The target is the Tat (twin-arginine translocation) pathway signal sequence domain protein from Salipiger.

Target sequence: MRHQDAGALTGAPVPMCEPGGLVIGSGFVAGAGWAMELAHLAPGHMASLILLARDLYPHGALHDEAYARALLGYDRAREAPEVATGIAMLDAAALGFGYRRYVDMPETLRAGLRQEIPDCAFLARLRRELVTGLYGQPEACAAL

Starting nanobody, numbered sequentially along the chain: EVQLVESGGGLVQAGGSLRLSCVASGIAIRDHIMAWYRQPPGNERDWVATIFGSLLNYADSVKGRFTVSRDNAKNTLYLQMNSLEPEDTATYYCWDANNDIWGQGTLVTVSS

A model of the two together, with the target as the first chain:
Amino acid sequence: MRHQDAGALTGAPVPMCEPGGLVIGSGFVAGAGWAMELAHLAPGHMASLILLARDLYPHGALHDEAYARALLGYDRAREAPEVATGIAMLDAAALGFGYRRYVDMPETLRAGLRQEIPDCAFLARLRRELVTGLYGQPEACAAL
Amino acid sequence: EVQLVESGGGLVQAGGSLRLSCVASGIAIRDHIMAWYRQPPGNERDWVATIFGSLLNYADSVKGRFTVSRDNAKNTLYLQMNSLEPEDTATYYCWDANNDIWGQGTLVTVSS
């Protein structure tokens, strides 16, 4: 296999085909019936965080917007670079398995990769933030 | 400096088996994403298998026939190749994804 080279994947110019049907644009991330403006996070990083959050706390009944709300605390000048670094770490590992990004990997490989990566500060913080931010929301706590 | 040295290639009849070795120096392979690639004659390098910790992944064309493993004490990566087919003929390379370092390759020829 060639690496999944960036060259072979350069044909997607505009609305990004993110896993889970999210759309990213300049300064926002959106899904079915919702959109969220971002002040500091790259929209692609928020989209990756939403998938990662769902990987960590899978709730099929929760809308992606609930995950996005739980993650909005990262949309700050201090936190955004830490997210960029954490996502880059996951993407570098994905490259070793022949994928351009973590979000491009099949679910079973993403799960295995998370088991092999030591619990770093990024993942540890993300787990803590999601407990509060996700389960403090009415639809997560009451409906599930 | 990091070095990877492959060995174990050779000529084998279809249906046969070979075991390739990749001895690493300058790194501890237990901590790295390690892979096997192969380059068939006149073609580009194709991914074969990857190991990271206990996580393994294989190309569809070799699943069930090839097994990647390692011996951390010997700092050696292995590729056990069974039920070889002529289409498996290639130069096989060991790759350290973390450092983007390749070995020199070992030639496997599978005769029909």
């Amino acid at each position: 296999m060639r690496h999944q080279d960036a060259g072979a994947l350069t044909g997607a110019p505009v609305p990004m085909c993110e896993p889970g049907g999210l759309v990213i644009g300049s300064g926002f991330v959106a899904g079915a019936g919702w959109a969220m403006e971002l002040a500091h996070l790259a929209p692609g990083h928020m989209a990756s965080l939403i998938l990662l959050a769902r990987d960590l706390y899978p709730h099929g009944a929760l809308h992606d917007e609930a995950y996005a709300r739980a993650l909005l605390g990262y949309d700050r000048a201090r936190e955004a670079p830490e997210v960029a670094t954490g996502i880059a770490m996951l993407d570098a590992a994905a490259l070793g398995f022949g994928y351009r990004r973590y979000v491009d990997m099949p679910e079973t490989l993403r799960a295995g990769l998370r088991q092999e990566i030591p619990d770093c500060a990024f993942l540890a913080r993300l787990r803590r933030e999601l407990v509060t931010g996700l389960y403090g929301q009415p639809e997560a706590c009451a409906a599930l | 400096e990091v070095q990877l040295v492959e060995s174990g290639g050779g000529l084998v009849q279809a249906g046969g088996s070979l075991r390739l070795s990749c001895v690493a120096s300058g790194i501890a392979i237990r901590d790295h994403i390690m892979a096997w690639y192969r380059q068939p004659p006149g073609n580009e390098r194709d991914w074969v298998a990857t190991i990271f910790g206990s996580l393994l992944n294989y190309a569809d064309s070799v699943k069930g026939r090839f097994t990647v493993s390692r011996d951390n004490a010997k700092n050696t990566l292995y590729l056990q190749m069974n039920s070889l087919e002529p289409e498996d003929t290639a130069t096989y390379y060991c790759w350290d994804a973390n450092n983007d370092i390749w070995g020199q390759g070992t030639l496997v020829t599978v005769s029909s």

All structures and binding effects described here are computed, not measured.

## Candidate 1

Thr50Ser, Gly53Asn and Leu56Ile, all in the binder's CDR2, together rank better than the starting design. Ser50 keeps threonine's hydrogen bond to the backbone of target Gly96 and still rests against target Phe97. Asn53 packs against target Glu116 and hydrogen-bonds to it, where glycine hardly reached, although binder Ser54 loses its backbone bond to that glutamate. Position 56 stays peripheral. The gain cannot be assigned to one change, and all three carry forward into the reference, the best design so far.

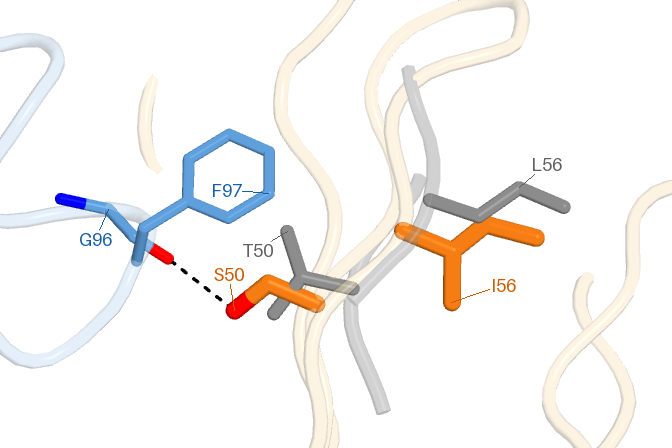
Thr50Ser and Leu56Ile near target Gly96 and Phe97, with old side chains gray, new ones orange and target residues blue. Throughout, dashed lines are the polar contacts of just the one model drawn; a bond that most other predictions lack is treated as absent in the text.

## Candidate 2

Asp100Asn in CDR3 leaves the ranking about the same. Neither the acid nor the amide holds a lasting contact with the target, which may be why the charge matters little. A salt bridge appears elsewhere, between binder Glu44 and target Arg2, without evident benefit. The reference keeps Asp100.

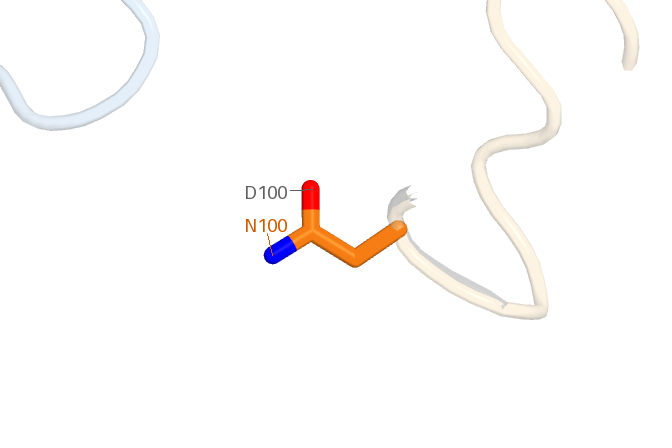
Asp100Asn, with the old binder overlaid on the new pose and no target residue near enough to draw.

## Candidate 3

Ser50Thr, Asn53Gly and Ser54Gly produce a large predicted loss. Thr50 still bonds to target Gly96, but the glycines remove both side chains that held target Glu116, leaving a backbone hydrogen bond from Gly54. Lost polar contacts and a looser loop are plausible causes, though the threonine may also contribute. The reference stands.

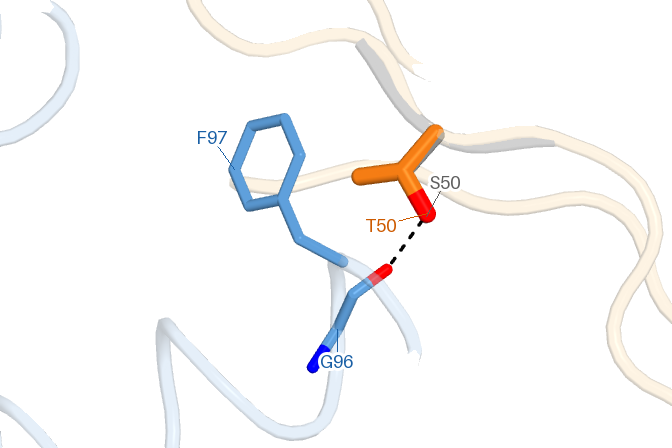
Ser50Thr beside target Gly96 and Phe97, with the old binder overlaid on the new pose.

## Candidate 4

With Phe52Tyr and Asn53Leu, the design ranks far worse, and neither is kept. Tyr52 meets the same target residues as phenylalanine: Phe97, Leu113, Glu116 and Ile117. Leu53 still lies against Glu116, but its side chain cannot hydrogen-bond. The cost could come from that missing bond, from a hydroxyl entering a largely nonpolar patch, or from both.

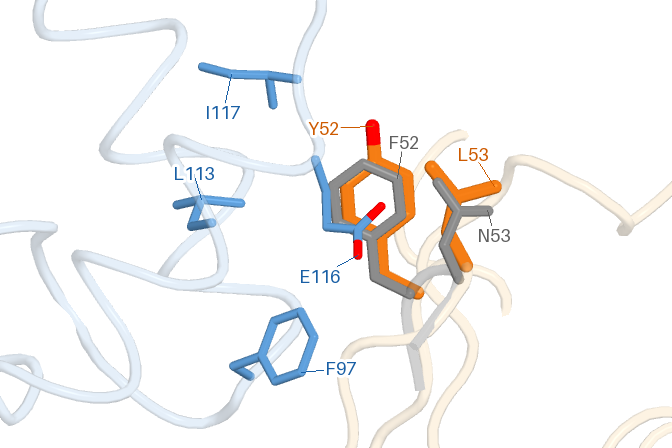
Phe52Tyr and Asn53Leu with target Phe97, Leu113, Glu116 and Ile117.

## Candidate 5

Ser50Thr, Ile51Leu and Asn53Asp are predicted to weaken binding greatly and are dropped. The candidate has no reliable modelled placement, so its contacts are unknown. In the reference, Ser50 bonds to target Gly96, Ile51 only grazes target Phe97, and Asn53 bonds to target Glu116. Aspartate would replace a hydrogen-bond donor with a like charge beside that glutamate, one possible source of the loss.

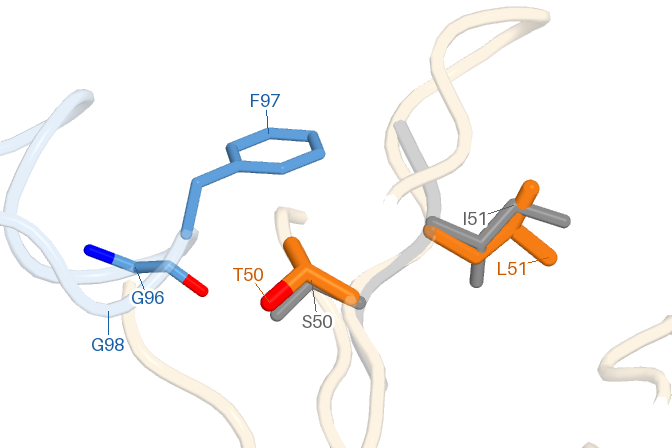
Ser50Thr and Ile51Leu overlaid on the earlier design's pose, near target Gly96, Phe97 and Gly98.

## Candidate 6

For Ile33Thr in CDR1 with Asn57Gly in CDR2, the predicted effect is positive. Thr33 stays against target Gly96 and Phe97 but no longer reaches Ala93. Gly57 merely brushes target Phe97 and Leu109, where asparagine packed. Reduced contact does not itself explain a gain, though smaller residues may let the binder settle more easily around Phe97. Both changes enter the reference.

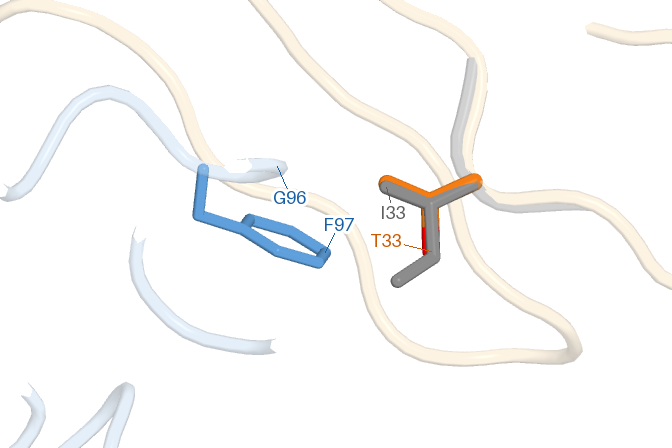
Ile33Thr beside target Gly96 and Phe97, with the old binder overlaid on the new pose.

## Candidate 7

Ser50Thr alone ranks far worse, so serine stays. Ser50 bonds to the backbone of target Gly96 and lies against Phe97, whereas this candidate yields no dependable complex. Threonine adds only a methyl group, which suggests a tight fit here. It makes the same hydrogen bond in the starting design, however, so the size of the penalty may depend on its neighbours.

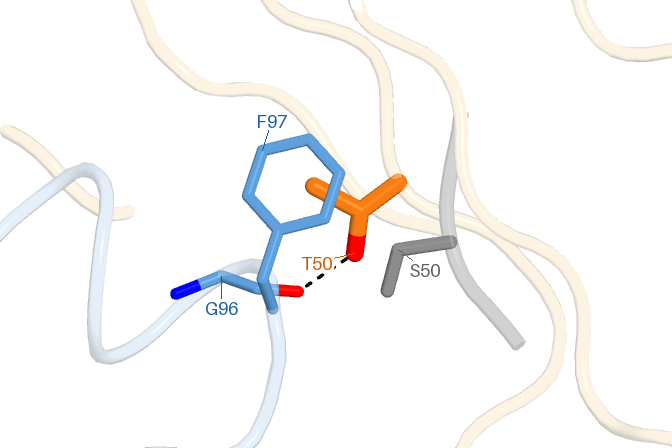
Ser50Thr with target Gly96 and Phe97.

## Candidate 8

Combining Ser50Met, Asn53Leu and Leu55His gives a large predicted loss, leaving the reference in place. No trustworthy binding geometry emerges, so any explanation rests on the old contacts. Methionine and leucine lack the groups that bonded to target Gly96 and Glu116. Histidine brings a polar ring to where Leu55 met the nonpolar surface of target Phe97, Gly112 and Leu113.

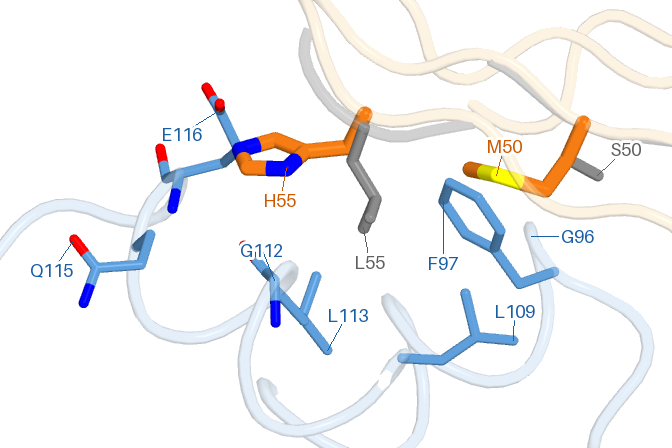
Leu55His and Ser50Met overlaid on the earlier design's pose, with target residues including Gly96, Phe97, Gly112 and Leu113.

## Candidate 9

Phe52Tyr paired with Leu55Phe has a strongly negative predicted effect and is not retained. In the reference, both binder positions press against target Phe97 and Leu113. Enlarging them together may overcrowd that shared patch, but the modelled complex is too uncertain to confirm this.

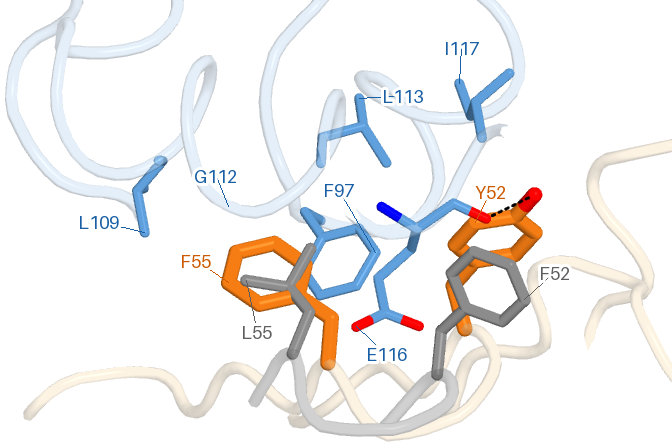
Leu55Phe and Phe52Tyr with target Phe97, Leu109, Gly112, Leu113, Glu116 and Ile117.

## Candidate 10

Thr33Asn ranks about level with the reference. Asparagine preserves the packing against target Gly96 and Phe97 and adds a hydrogen bond to the backbone of Ala93. That bond may only repay the cost of taking the amide out of water. Thr33 remains.

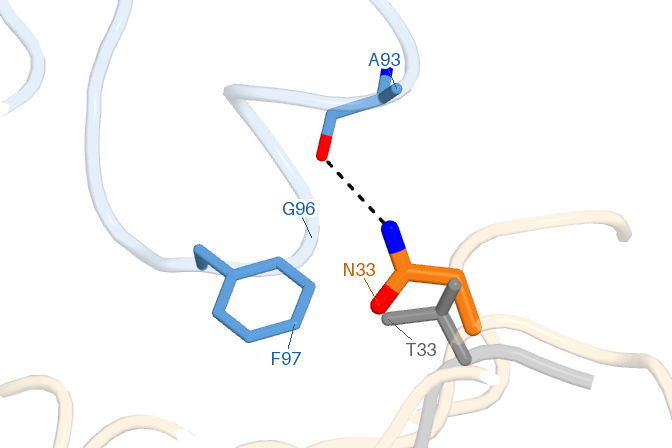
Thr33Asn with target Ala93, Gly96 and Phe97.

## Candidate 11

Ala97Gln, in the binder's CDR3, is predicted to strengthen binding. Alanine scarcely reaches target Gly96, while the longer glutamine hydrogen-bonds to the backbone of target Ala92, in a helix. As this is the only change, the added reach and polar bond are the likely explanation. Gln97 joins the reference.

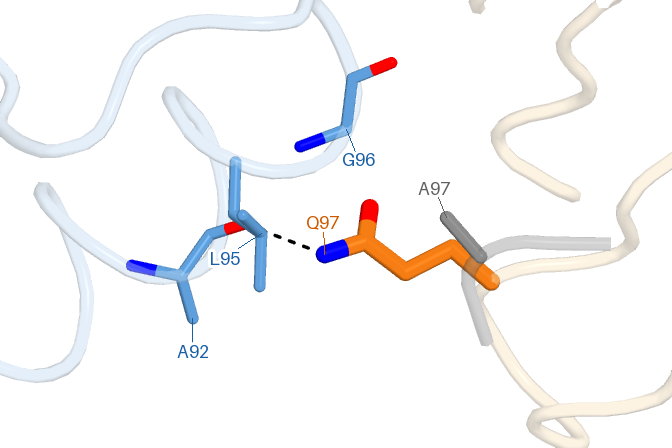
Ala97Gln with target Ala92, Leu95 and Gly96.

## Candidate 12

The predicted effect of Phe52Leu is roughly neutral. Leucine keeps contact with target Phe97 and Glu116 but gives up Leu113. A hydrophobic side chain of moderate size therefore seems sufficient here, even without an aromatic ring. The reference retains Phe52.

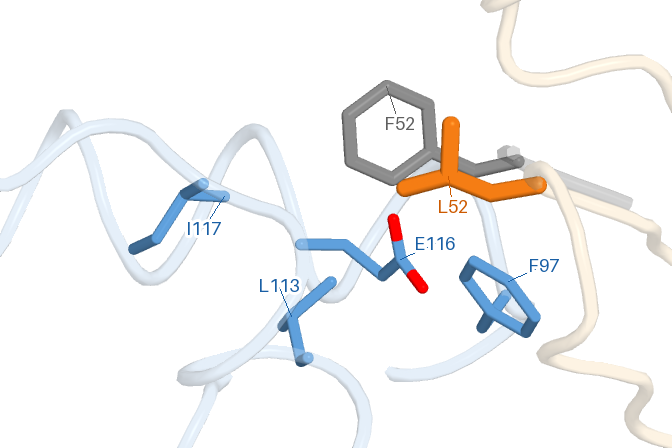
Phe52Leu with target Phe97, Leu113, Glu116 and Ile117.

## Candidate 13

Ser50Thr with Gly57Asp ranks far worse and is set aside. Thr50 keeps the bond to target Gly96, and Asp57 forms a salt bridge with target Arg2 while packing against Phe97 and Leu109. Binder Phe52 and Asn53 also gain contacts. However, binder Thr33 loses its hold on target Gly96 and Phe97, and framework Trp47 leaves target Gly98. This suggests an unfavorable shift in how the binder sits, though Ser50Thr is costly even without Asp57.

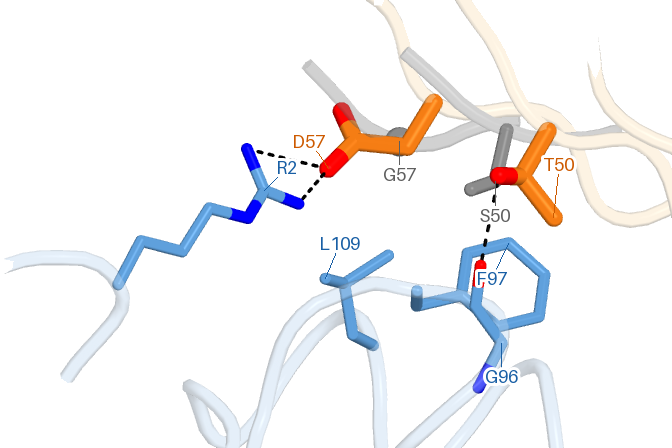
Ser50Thr and Gly57Asp with target Arg2, Gly96, Phe97 and Leu109.

## Candidate 14

Phe52Asn and Trp95Tyr are predicted to weaken binding sharply. The small, polar Asn52 keeps target Phe97 but loses Leu113 and Glu116, and Tyr95 in CDR3 lacks tryptophan's contact with target Gly96. Binder Asn53 also stops packing against Glu116, and Ser54 loses its hydrogen bond there. Both sites appear to suffer, although binder Gln97 now meets Gly96. Neither change carries forward.

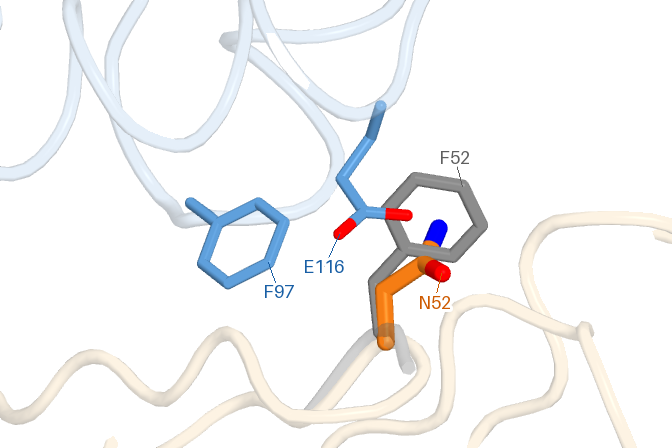
Phe52Asn near target Phe97 and Glu116, with the old binder overlaid on the new pose.

## Candidate 15

Ile51Thr and Asn53Lys make no clear difference to the ranking. Position 51 remains at the fringe of target Phe97. Lys53 lies against target Glu116 and hydrogen-bonds to its backbone, with no salt bridge modelled. Another donor can apparently stand in for asparagine, but the reference is unchanged.

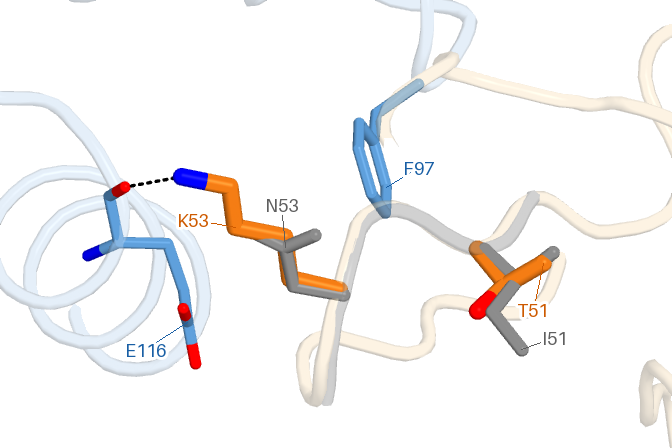
Asn53Lys and Ile51Thr with target Phe97 and Glu116.

## Candidate 16

Thr33Ile, Ser50Thr and Ser54Gly bring a predicted loss and are not adopted. Ile33 gains target Ala93 but leaves Phe97, Thr50 keeps its bond to target Gly96, and Gly54 forfeits serine's bond to target Glu116. New contacts from binder Tyr37 to the backbone of target Leu95, and from binder Gln97 to Gly96, apparently do not compensate. The share of each change is unresolved.

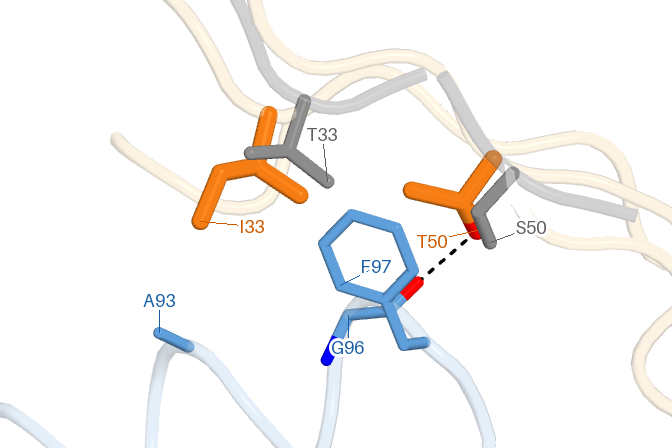
Thr33Ile and Ser50Thr with target Ala93, Gly96 and Phe97.

## What the predictions favor

Candidate 11 is the best design overall and ranks far better than the start, with a confidently predicted interface. It carries Ile33Thr, Thr50Ser, Gly53Asn, Leu56Ile, Asn57Gly and Ala97Gln.

Final sequence: EVQLVESGGGLVQAGGSLRLSCVASGIAIRDHTMAWYRQPPGNERDWVASIFNSLIGYADSVKGRFTVSRDNAKNTLYLQMNSLEPEDTATYYCWDQNNDIWGQGTLVTVSS

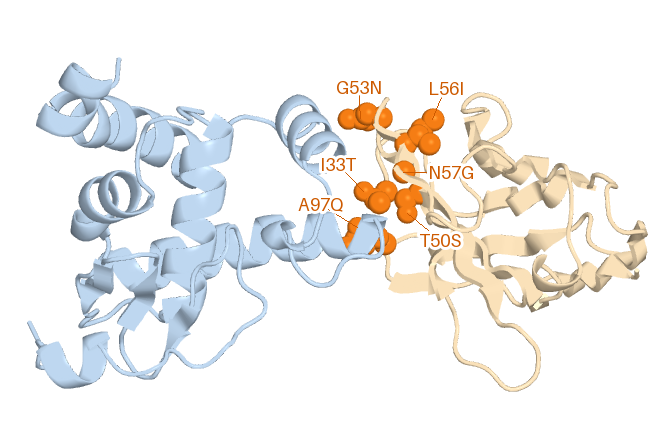
The whole final complex, with the target pale blue, the binder pale orange and side chains that differ from the start as orange spheres.

The predictions favor a binder that fits closely around target Gly96 and Phe97. Binder Ser50 supplies a small hydrogen-bonding side chain, threonine or asparagine serves at 33, and glycine at 57 leaves room. Binder Trp47 covers target Phe97 through Tyr99, and Trp95 covers Gly96. Phenylalanine or leucine at binder position 52, together with Leu55, suits the hydrophobic patch of target Phe97, Leu109 and Leu113.

Around this core, the favored binder residues are hydrogen-bond donors: asparagine or lysine at 53 and serine at 54 for target Glu116, and glutamine at 97 for the backbone of target Ala92.

The clearest change to avoid is Ser50Thr. On the weaker evidence of combined changes, the predictions also disfavor tyrosine or asparagine at 52, loss of the donor side chains at 53 and 54, rings at 55, aspartate at 57 and tyrosine at 95. An extra hydrogen bond or salt bridge does not by itself ensure a predicted gain.